# Mutating a minibinder against a Loccivirinae hydrolase

The target was a hydrolase from Loccivirinae, possibly a single domain of it.

Target sequence: MHKKTAAIGTLLASMTMVVGISTNAEAATIRSKAYSVAKAQLGDRYCGGNKKSCGGSVGPNSFDCSGLVQYSYKKAGKYVPRTTQSQFKASKDITVNQRQLGDVIYFSHKGTRDHFHVGIYAGSGYMIHANAGSYYGKKVIKEKISSYWGKNYNADYRRLG

Starting binder sequence: QQSFAGVSPADLRRDLAVARRVLRRFYRIRRRLRARGLSDEEAQRQAIARAGISEDELERMVALKSGDLRFYRASPRFRRRLRRLQ

The two are predicted to dock like this:
């Protein structure tokens, strides 16, 4: 005769709050919002050097690479530094496998640590970035990282929020 | 292999002109919505809808306008869509 083990476990209201949930949820919300803001800038003009002639570099309608990141995070409620290099210093290292929407990718020339460009991770190996126009027009675009940038430069995956 | 095989220069000019026109309408709408106080994301969503395109089509038209022809060359469906928007 098989002993029927009574399922004594109540349908547990497993809504128990996990330690650290609010802090991690806030960071994930900021990254997700920054991604959504960056996506909403697709096709906006690239403008380097904060020149008035192209509308400035930190939004709301034109950007340079780090200006797009700063604008997107500002709209998500987090200040990040203005320049690519200062943003990199303020970020945390992550692995490729840890990347999530709104994380950032800093590019440097091979053999150097002179980070000169940044994009916002857009999932599926894509980034959104304000492209300076070397290969494509001067615009905020969504681009597969491996097709040019990851191929030709060091790519450092980082977390700002 | 990035040639215009199957797409004439005249076809490209016409299709690019359509993408530019659709994008101008999209950006005009989005700018007005932002000026009325909508968030970037809500203005984006409403401008896409009012321009009569999808989010994917917006991404592809931005790429085409920027000079990235890879998807445009590879997708007869996208080219047919541009012709219907003409």
């Amino acid at each position: 005769m098989h002993k029927k083990t009574a399922a004594i476990g109540t349908l547990l209201a497993s809504m128990t709050m996990v330690v650290g949930i609010s802090t991690n949820a806030e960071a994930a919300t900021i990254r997700s919002k920054a991604y959504s803001v960056a996506k909403a800038q697709l096709g906006d003009r690239y403008c380097g050097g904060n020149k008035k002639s192209c509308g400035g570099s930190v939004g709301p309608n034109s950007f340079d690479c780090s200006g797009l990141v700063q604008y997107s995070y500002k709209k998500a409620g987090k200040y990040v530094p203005r320049t690519t290099q200062s943003q990199f210093k303020a970020s945390k290292d992550i692995t490729v496998n840890q990347r999530q929407l709104g994380d950032v990718i800093y590019f440097s020339h091979k053999g150097t640590r002179d980070h000169f460009h940044v994009g916002i991770y857009a999932g599926s190996g894509y980034m959104i970035h304000a492209n300076a126009g070397s290969y494509y027009g001067k615009k905020v675009i969504k681009e597969k990282i491996s097709s040019y940038w990851g191929k030709n430069y060091n790519a450092d995956y980082r977390r700002l929020g | 292999q990035q040639s215009f095989a199957g797409v004439s220069p005249a076809d490209l000019r016409r299709d690019l002109a359509v993408a530019r026109r659709v994008l101008r309408r999209f950006y005009r709408i989005r700018r007005r919505l932002r000026a009325r106080g909508l968030s970037d994301e809500e203005a984006q969503r409403q401008a896409i809808a009012r321009a009569g395109i999808s989010e994917d089509e917006l991404e592809r038209m931005v790429a085409l306008k920027s000079g990235d022809l890879r998807f445009y060359r590879a997708s007869p469906r996208f080219r047919r869509r541009l012709r219907r928007l003409q």

All structures and outcomes described here were computed, and none was measured.

## 1. Y27→R and R34→K

In the binder's first helix, Y27 lay against target G43 and hydrogen-bonded to the L42 backbone, while R34 bonded to target Q41 and the A40 backbone. The variant was predicted to bind far more weakly than the running best, the starting design. It could not be placed reliably, leaving the responsible mutation unclear.

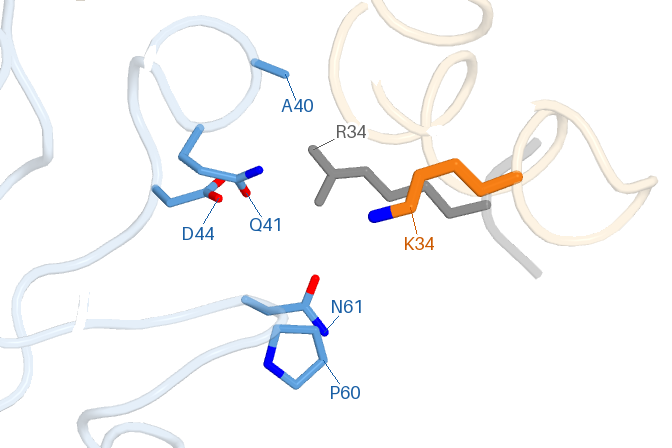
R34→K overlaid on the earlier pose near A40, Q41 and N61, with the old side chain gray, the new one orange and target residues blue. The close-ups each come from a single predicted structure, whose polar contacts are dashed; some don't hold up in repeat predictions, and the text doesn't count them.

## 2. Y27→R and D68→N

Y27→R was paired with a mutation at binder loop residue D68, which rested against target Y136. The predicted binding verdict was strongly unfavorable, and no dependable pose emerged. Suspicion fell on the recurring Y27→R: flexible, charged arginine may substitute poorly for a ring lying over glycine.

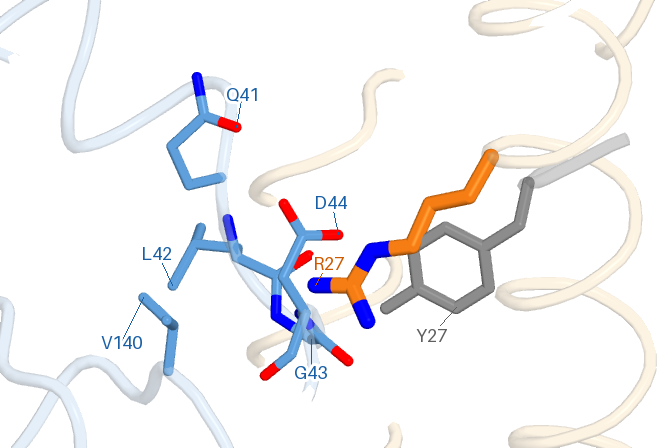
Y27→R overlaid on the earlier pose near target L42, G43 and D44.

## 3. S66→Y and G67→L

Binder S66, in the third helix, formed a backbone-to-backbone hydrogen bond with target G137, and neighboring G67 grazed target Y136. The modelled association was weaker than in the running best, with an uncertain pose. Backbone bonds depend on local geometry, which either replacement might have disturbed.

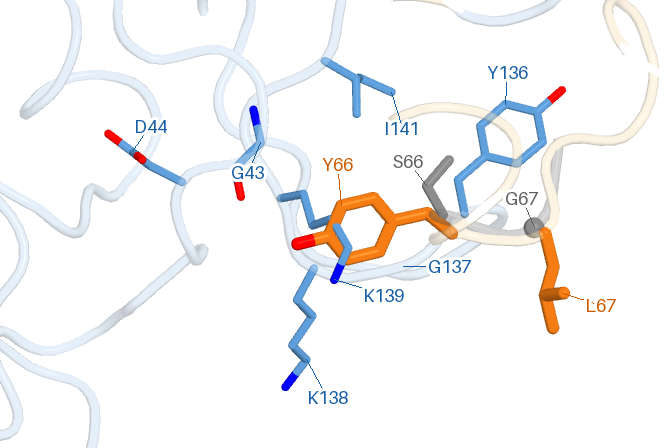
S66→Y and G67→L overlaid on the earlier pose near target Y136 and G137.

## 4. Y27→R and E55→D

Here Y27→R accompanied a mutation at E55, which formed a salt bridge from the binder's third helix to target K39. Much weaker binding was predicted, without a credible pose. Aspartate keeps the charge with less reach, but Y27→R alone could have explained the loss.

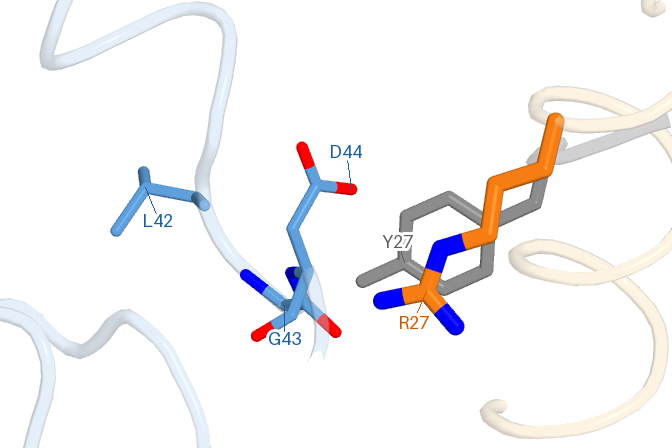
Y27→R overlaid on the earlier pose beside target L42, G43 and D44.

## 5. S66→G and D68→E

Binder S66 and D68 met the target loop at G137 and Y136, respectively. The computed verdict on binding was heavily unfavorable, and the binder's position was unresolved. Glycine may have loosened the helix end, or the longer glutamate may have fitted poorly.

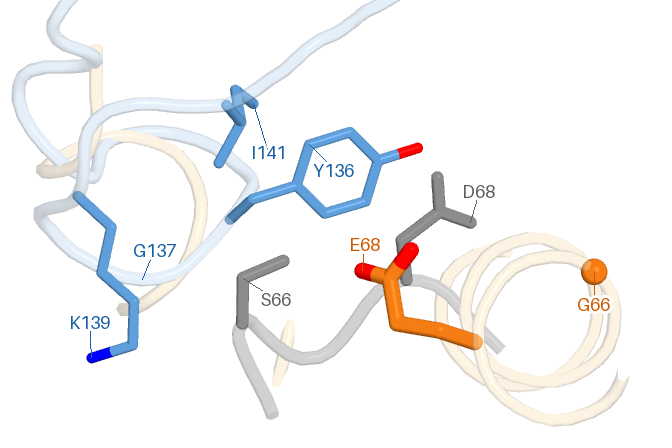
S66→G and D68→E overlaid on the earlier pose near target Y136 and G137.

## 6. E41→N and Q44→K

In the binder's second helix, E41 touched target S36 and formed a salt bridge with K33, while Q44 lay against target A40. The predicted association was far weaker than in the running best, with no trustworthy pose. Removing an acid and adding a base plausibly suited this lysine-bearing target helix poorly.

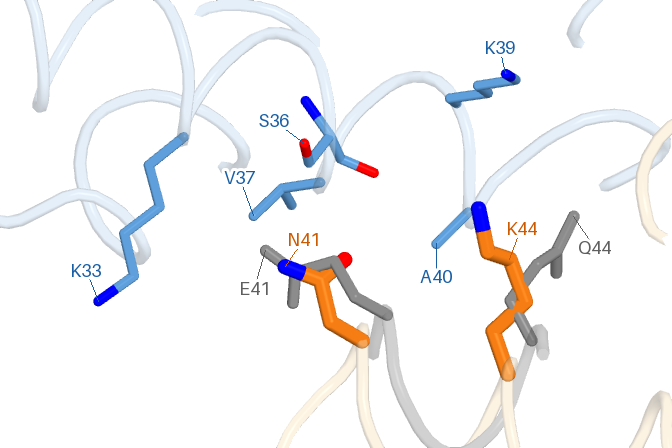
E41→N and Q44→K near target K33, S36, K39 and A40.

## 7. D40→P and S66→L

Binder D40, in the second helix, hydrogen-bonded to target Q41 and Y71, and S66 held the backbone bond to target G137. The variant was expected to bind much more weakly, and its placement was uncertain. Proline cannot reproduce aspartate's side-chain bonds, although S66→L may also have contributed.

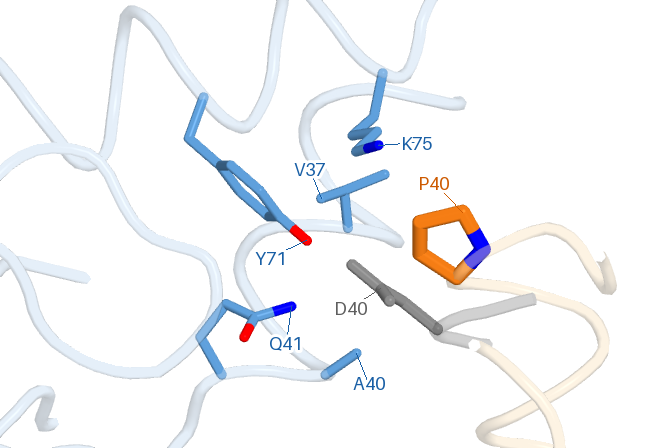
D40→P near target Q41, Y71 and K75.

## 8. Y27→W and S66→F

Binder Y27 contacted target L42 and G43, and S66 met target G137. The predicted binding verdict was sharply unfavorable, with no reliable arrangement. Keeping a ring at position 27 did not suffice in this pairing, and either larger side chain might have disturbed the fit.

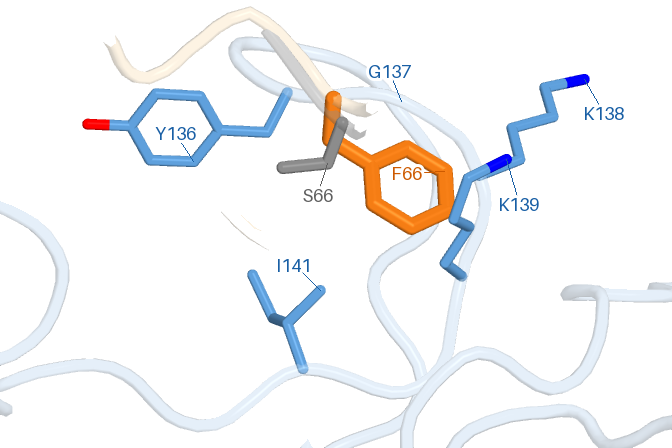
S66→F overlaid on the earlier pose near target Y136, G137 and I141.

## 9. E41→H and K65→V

Binder E41 paired with target K33, while K65, in the third helix, touched the like-charged target K139. The computed association was much weaker than in the running best, and the pose was doubtful. Any relief of repulsion may have been outweighed by losing the acid at position 41.

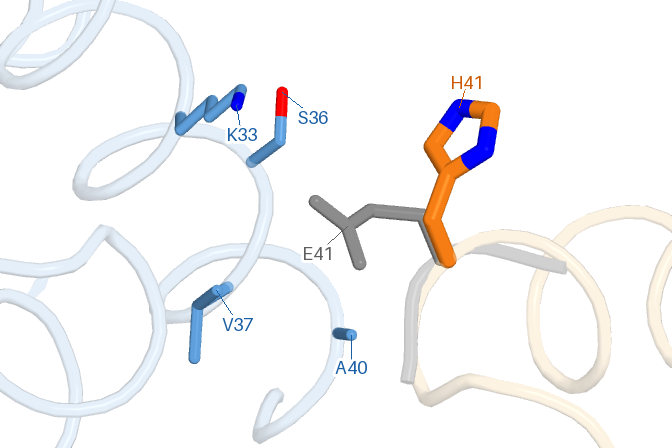
E41→H near target K33 and S36.

## 10. Y27→F and R30→W

Beside binder Y27 and its contacts with target L42 and G43, R30 formed a salt bridge with target D44 and bonded to the A40 backbone. Far weaker binding was predicted, again without a dependable pose. Both mutations removed polar groups, so lost hydrogen bonding and charge pairing were plausible causes.

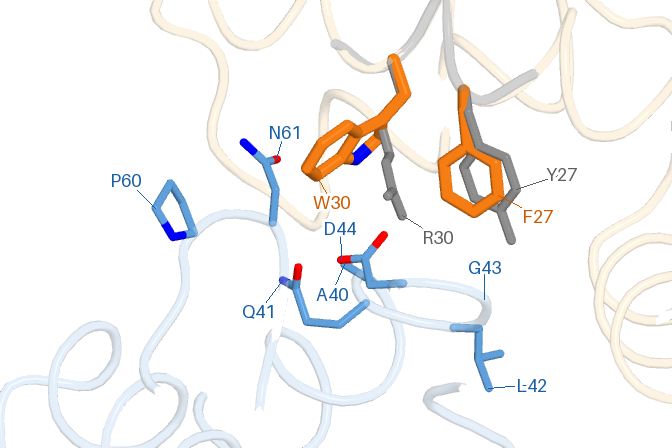
Y27→F and R30→W overlaid on the earlier pose near target A40, L42, G43 and D44.

## 11. R34→K and D68→N

Binder R34 bonded to target Q41 and the A40 backbone, and D68 leaned against target Y136. The predicted binding verdict was strongly favorable, and this variant became the running best.

K34 hydrogen-bonded to target Q41, N61 and the backbone of P60, whose ring it also touched. N68 stayed against Y136. Binder R30, R31 and D40 gained contact with target Q41, N61 and V37, respectively, while K65 left target K139 and R70 lost its bond to Y136.

Lysine's compact charged tip may have suited this cluster of hydrogen-bond acceptors, though neither mutation was tested alone. Both had fared badly alongside Y27→R, further implicating that mutation.

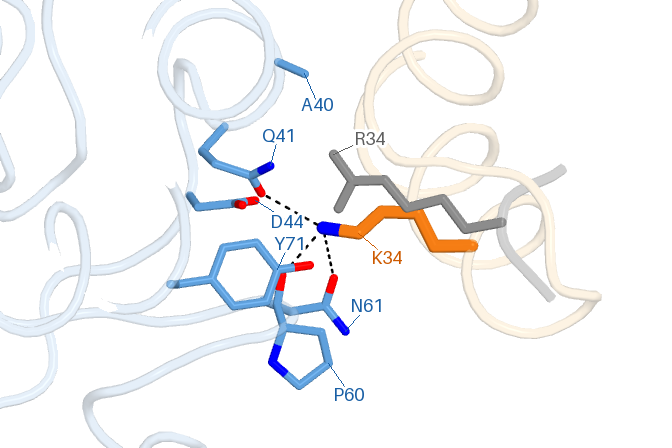
R34→K near target Q41, P60 and N61.

## 12. R70→E and F71→M

In the binder's fourth helix, R70 now lacked a stable partner, and F71 only brushed target Y126. The modelled association was stronger than in the running best, so both mutations were carried forward.

E70 lay against target K144 and hydrogen-bonded to S147, while M71 settled against Y126. Binder K34 lost its packing against target P60, and D40 lost its V37 contact and a salt bridge with K75. An acid probably suited the neighborhood of K144, and flexible methionine may have reached Y126 more easily, but their contributions were not separated.

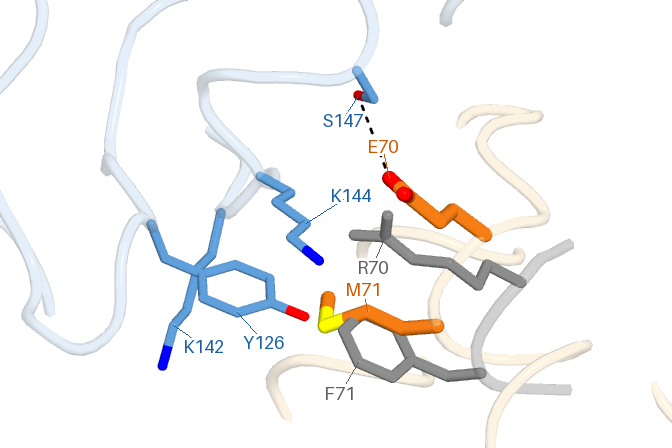
R70→E and F71→M near target Y126, K144 and S147.

## 13. R31→S and K34→N

In the binder's first helix, R31 touched target N61, and K34 bonded to target Q41, P60 and N61. The variant was predicted to bind far more weakly than the running best. Neither new residue kept a lasting contact, presumably because both were too short to reach.

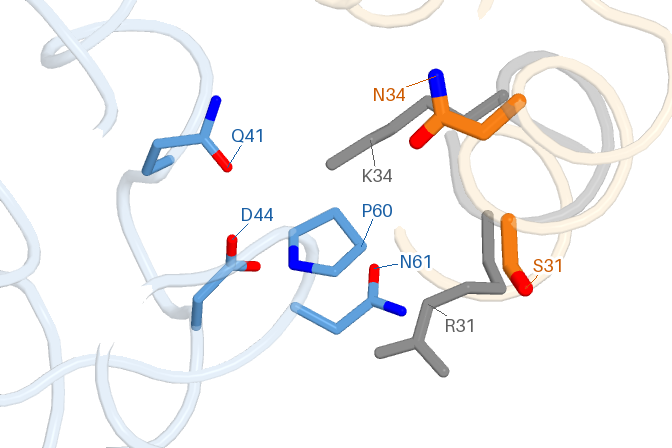
R31→S and K34→N near target Q41, P60 and N61.

## 14. E55→F and N68→Q

Binder E55 formed a salt bridge with target K39, and N68 rested against target Y136. The computed binding verdict was markedly unfavorable.

F55 still touched K39 but could not pair with its charge. Q68 kept Y136 and added a bond to the target's K142 backbone. Meanwhile, binder Q44 and S66 lost their bonds to the backbones of target K39 and G137, and M71 left Y126. These losses apparently outweighed the new bond.

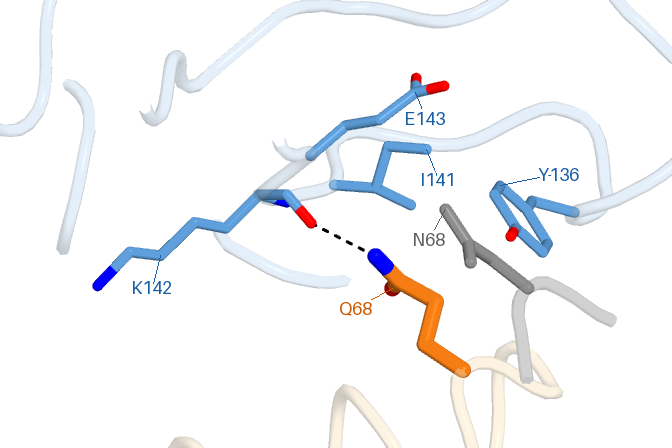
N68→Q near target Y136 and K142.

## 15. R30→D and S66→H

Binder R30 bonded to the target's A40 and L42 backbones and paired with D44, while S66 bonded to target G137. The predicted association was far weaker than in the running best, and no convincing pose remained. Aspartate could have repelled D44, though S66→H clouded the attribution.

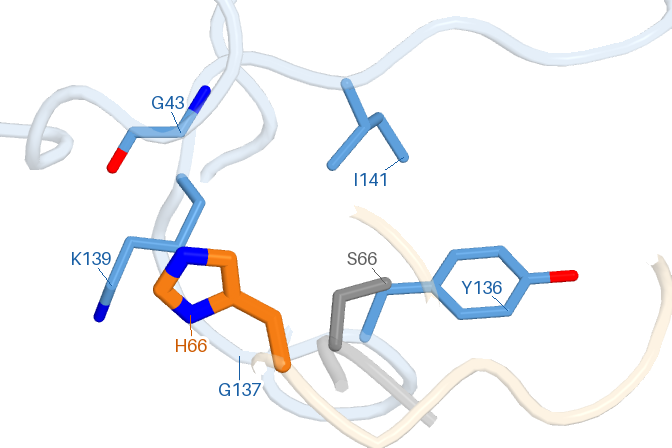
S66→H overlaid on the earlier pose near target Y136 and G137.

## 16. V62→I and M71→L

Binder V62, in the third helix, nestled against target L42, G43 and I141, and M71 touched target Y126. Weaker binding than the running best was predicted.

I62 retained only L42, and L71 had no persistent contact. Binder S66 exchanged its G137 bond for one to the Y136 backbone, while K34 gained a salt bridge with target D44 and D40 regained V37. Poorer nonpolar packing probably outweighed these gains.

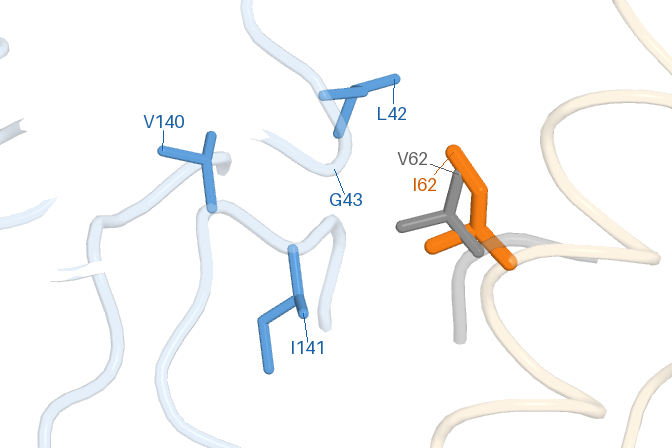
V62→I near target L42, G43 and I141.

## The best design and what the target wants

Variant 12 was best overall, carrying R34→K, D68→N, R70→E and F71→M. It was predicted to bind far better than the starting design, with a confidently modelled interface.

Final binder sequence: QQSFAGVSPADLRRDLAVARRVLRRFYRIRRRLKARGLSDEEAQRQAIARAGISEDELERMVALKSGNLEMYRASPRFRRRLRRLQ

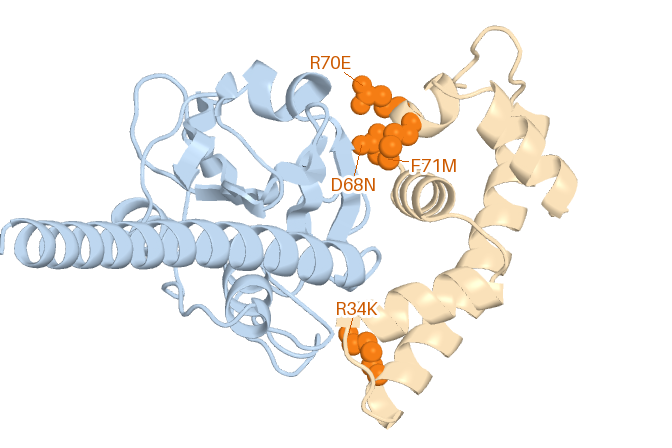
The final complex, with the target pale blue, the binder pale orange and side chains differing from the start as orange spheres.

Because mutations came in pairs, individual preferences remained inferences. In the binder's first helix, the predictions favored tyrosine at 27 over target G43, arginine at 30 opposite D44, and long basic residues at 31 and 34 reaching toward N61. Acids were favored at binder positions 41, 55 and 70, near target K33, K39 and K144. The untested binder E59 also paired with target K142, while D40 and Q44 supplied hydrogen bonds.

Close packing favored binder V62 against target L42, G43 and I141, N68 against Y136, and M71 against Y126. The predictions argued against replacing binder Y27 or S66, shortening R31 and K34 together, or removing charges that complemented the target.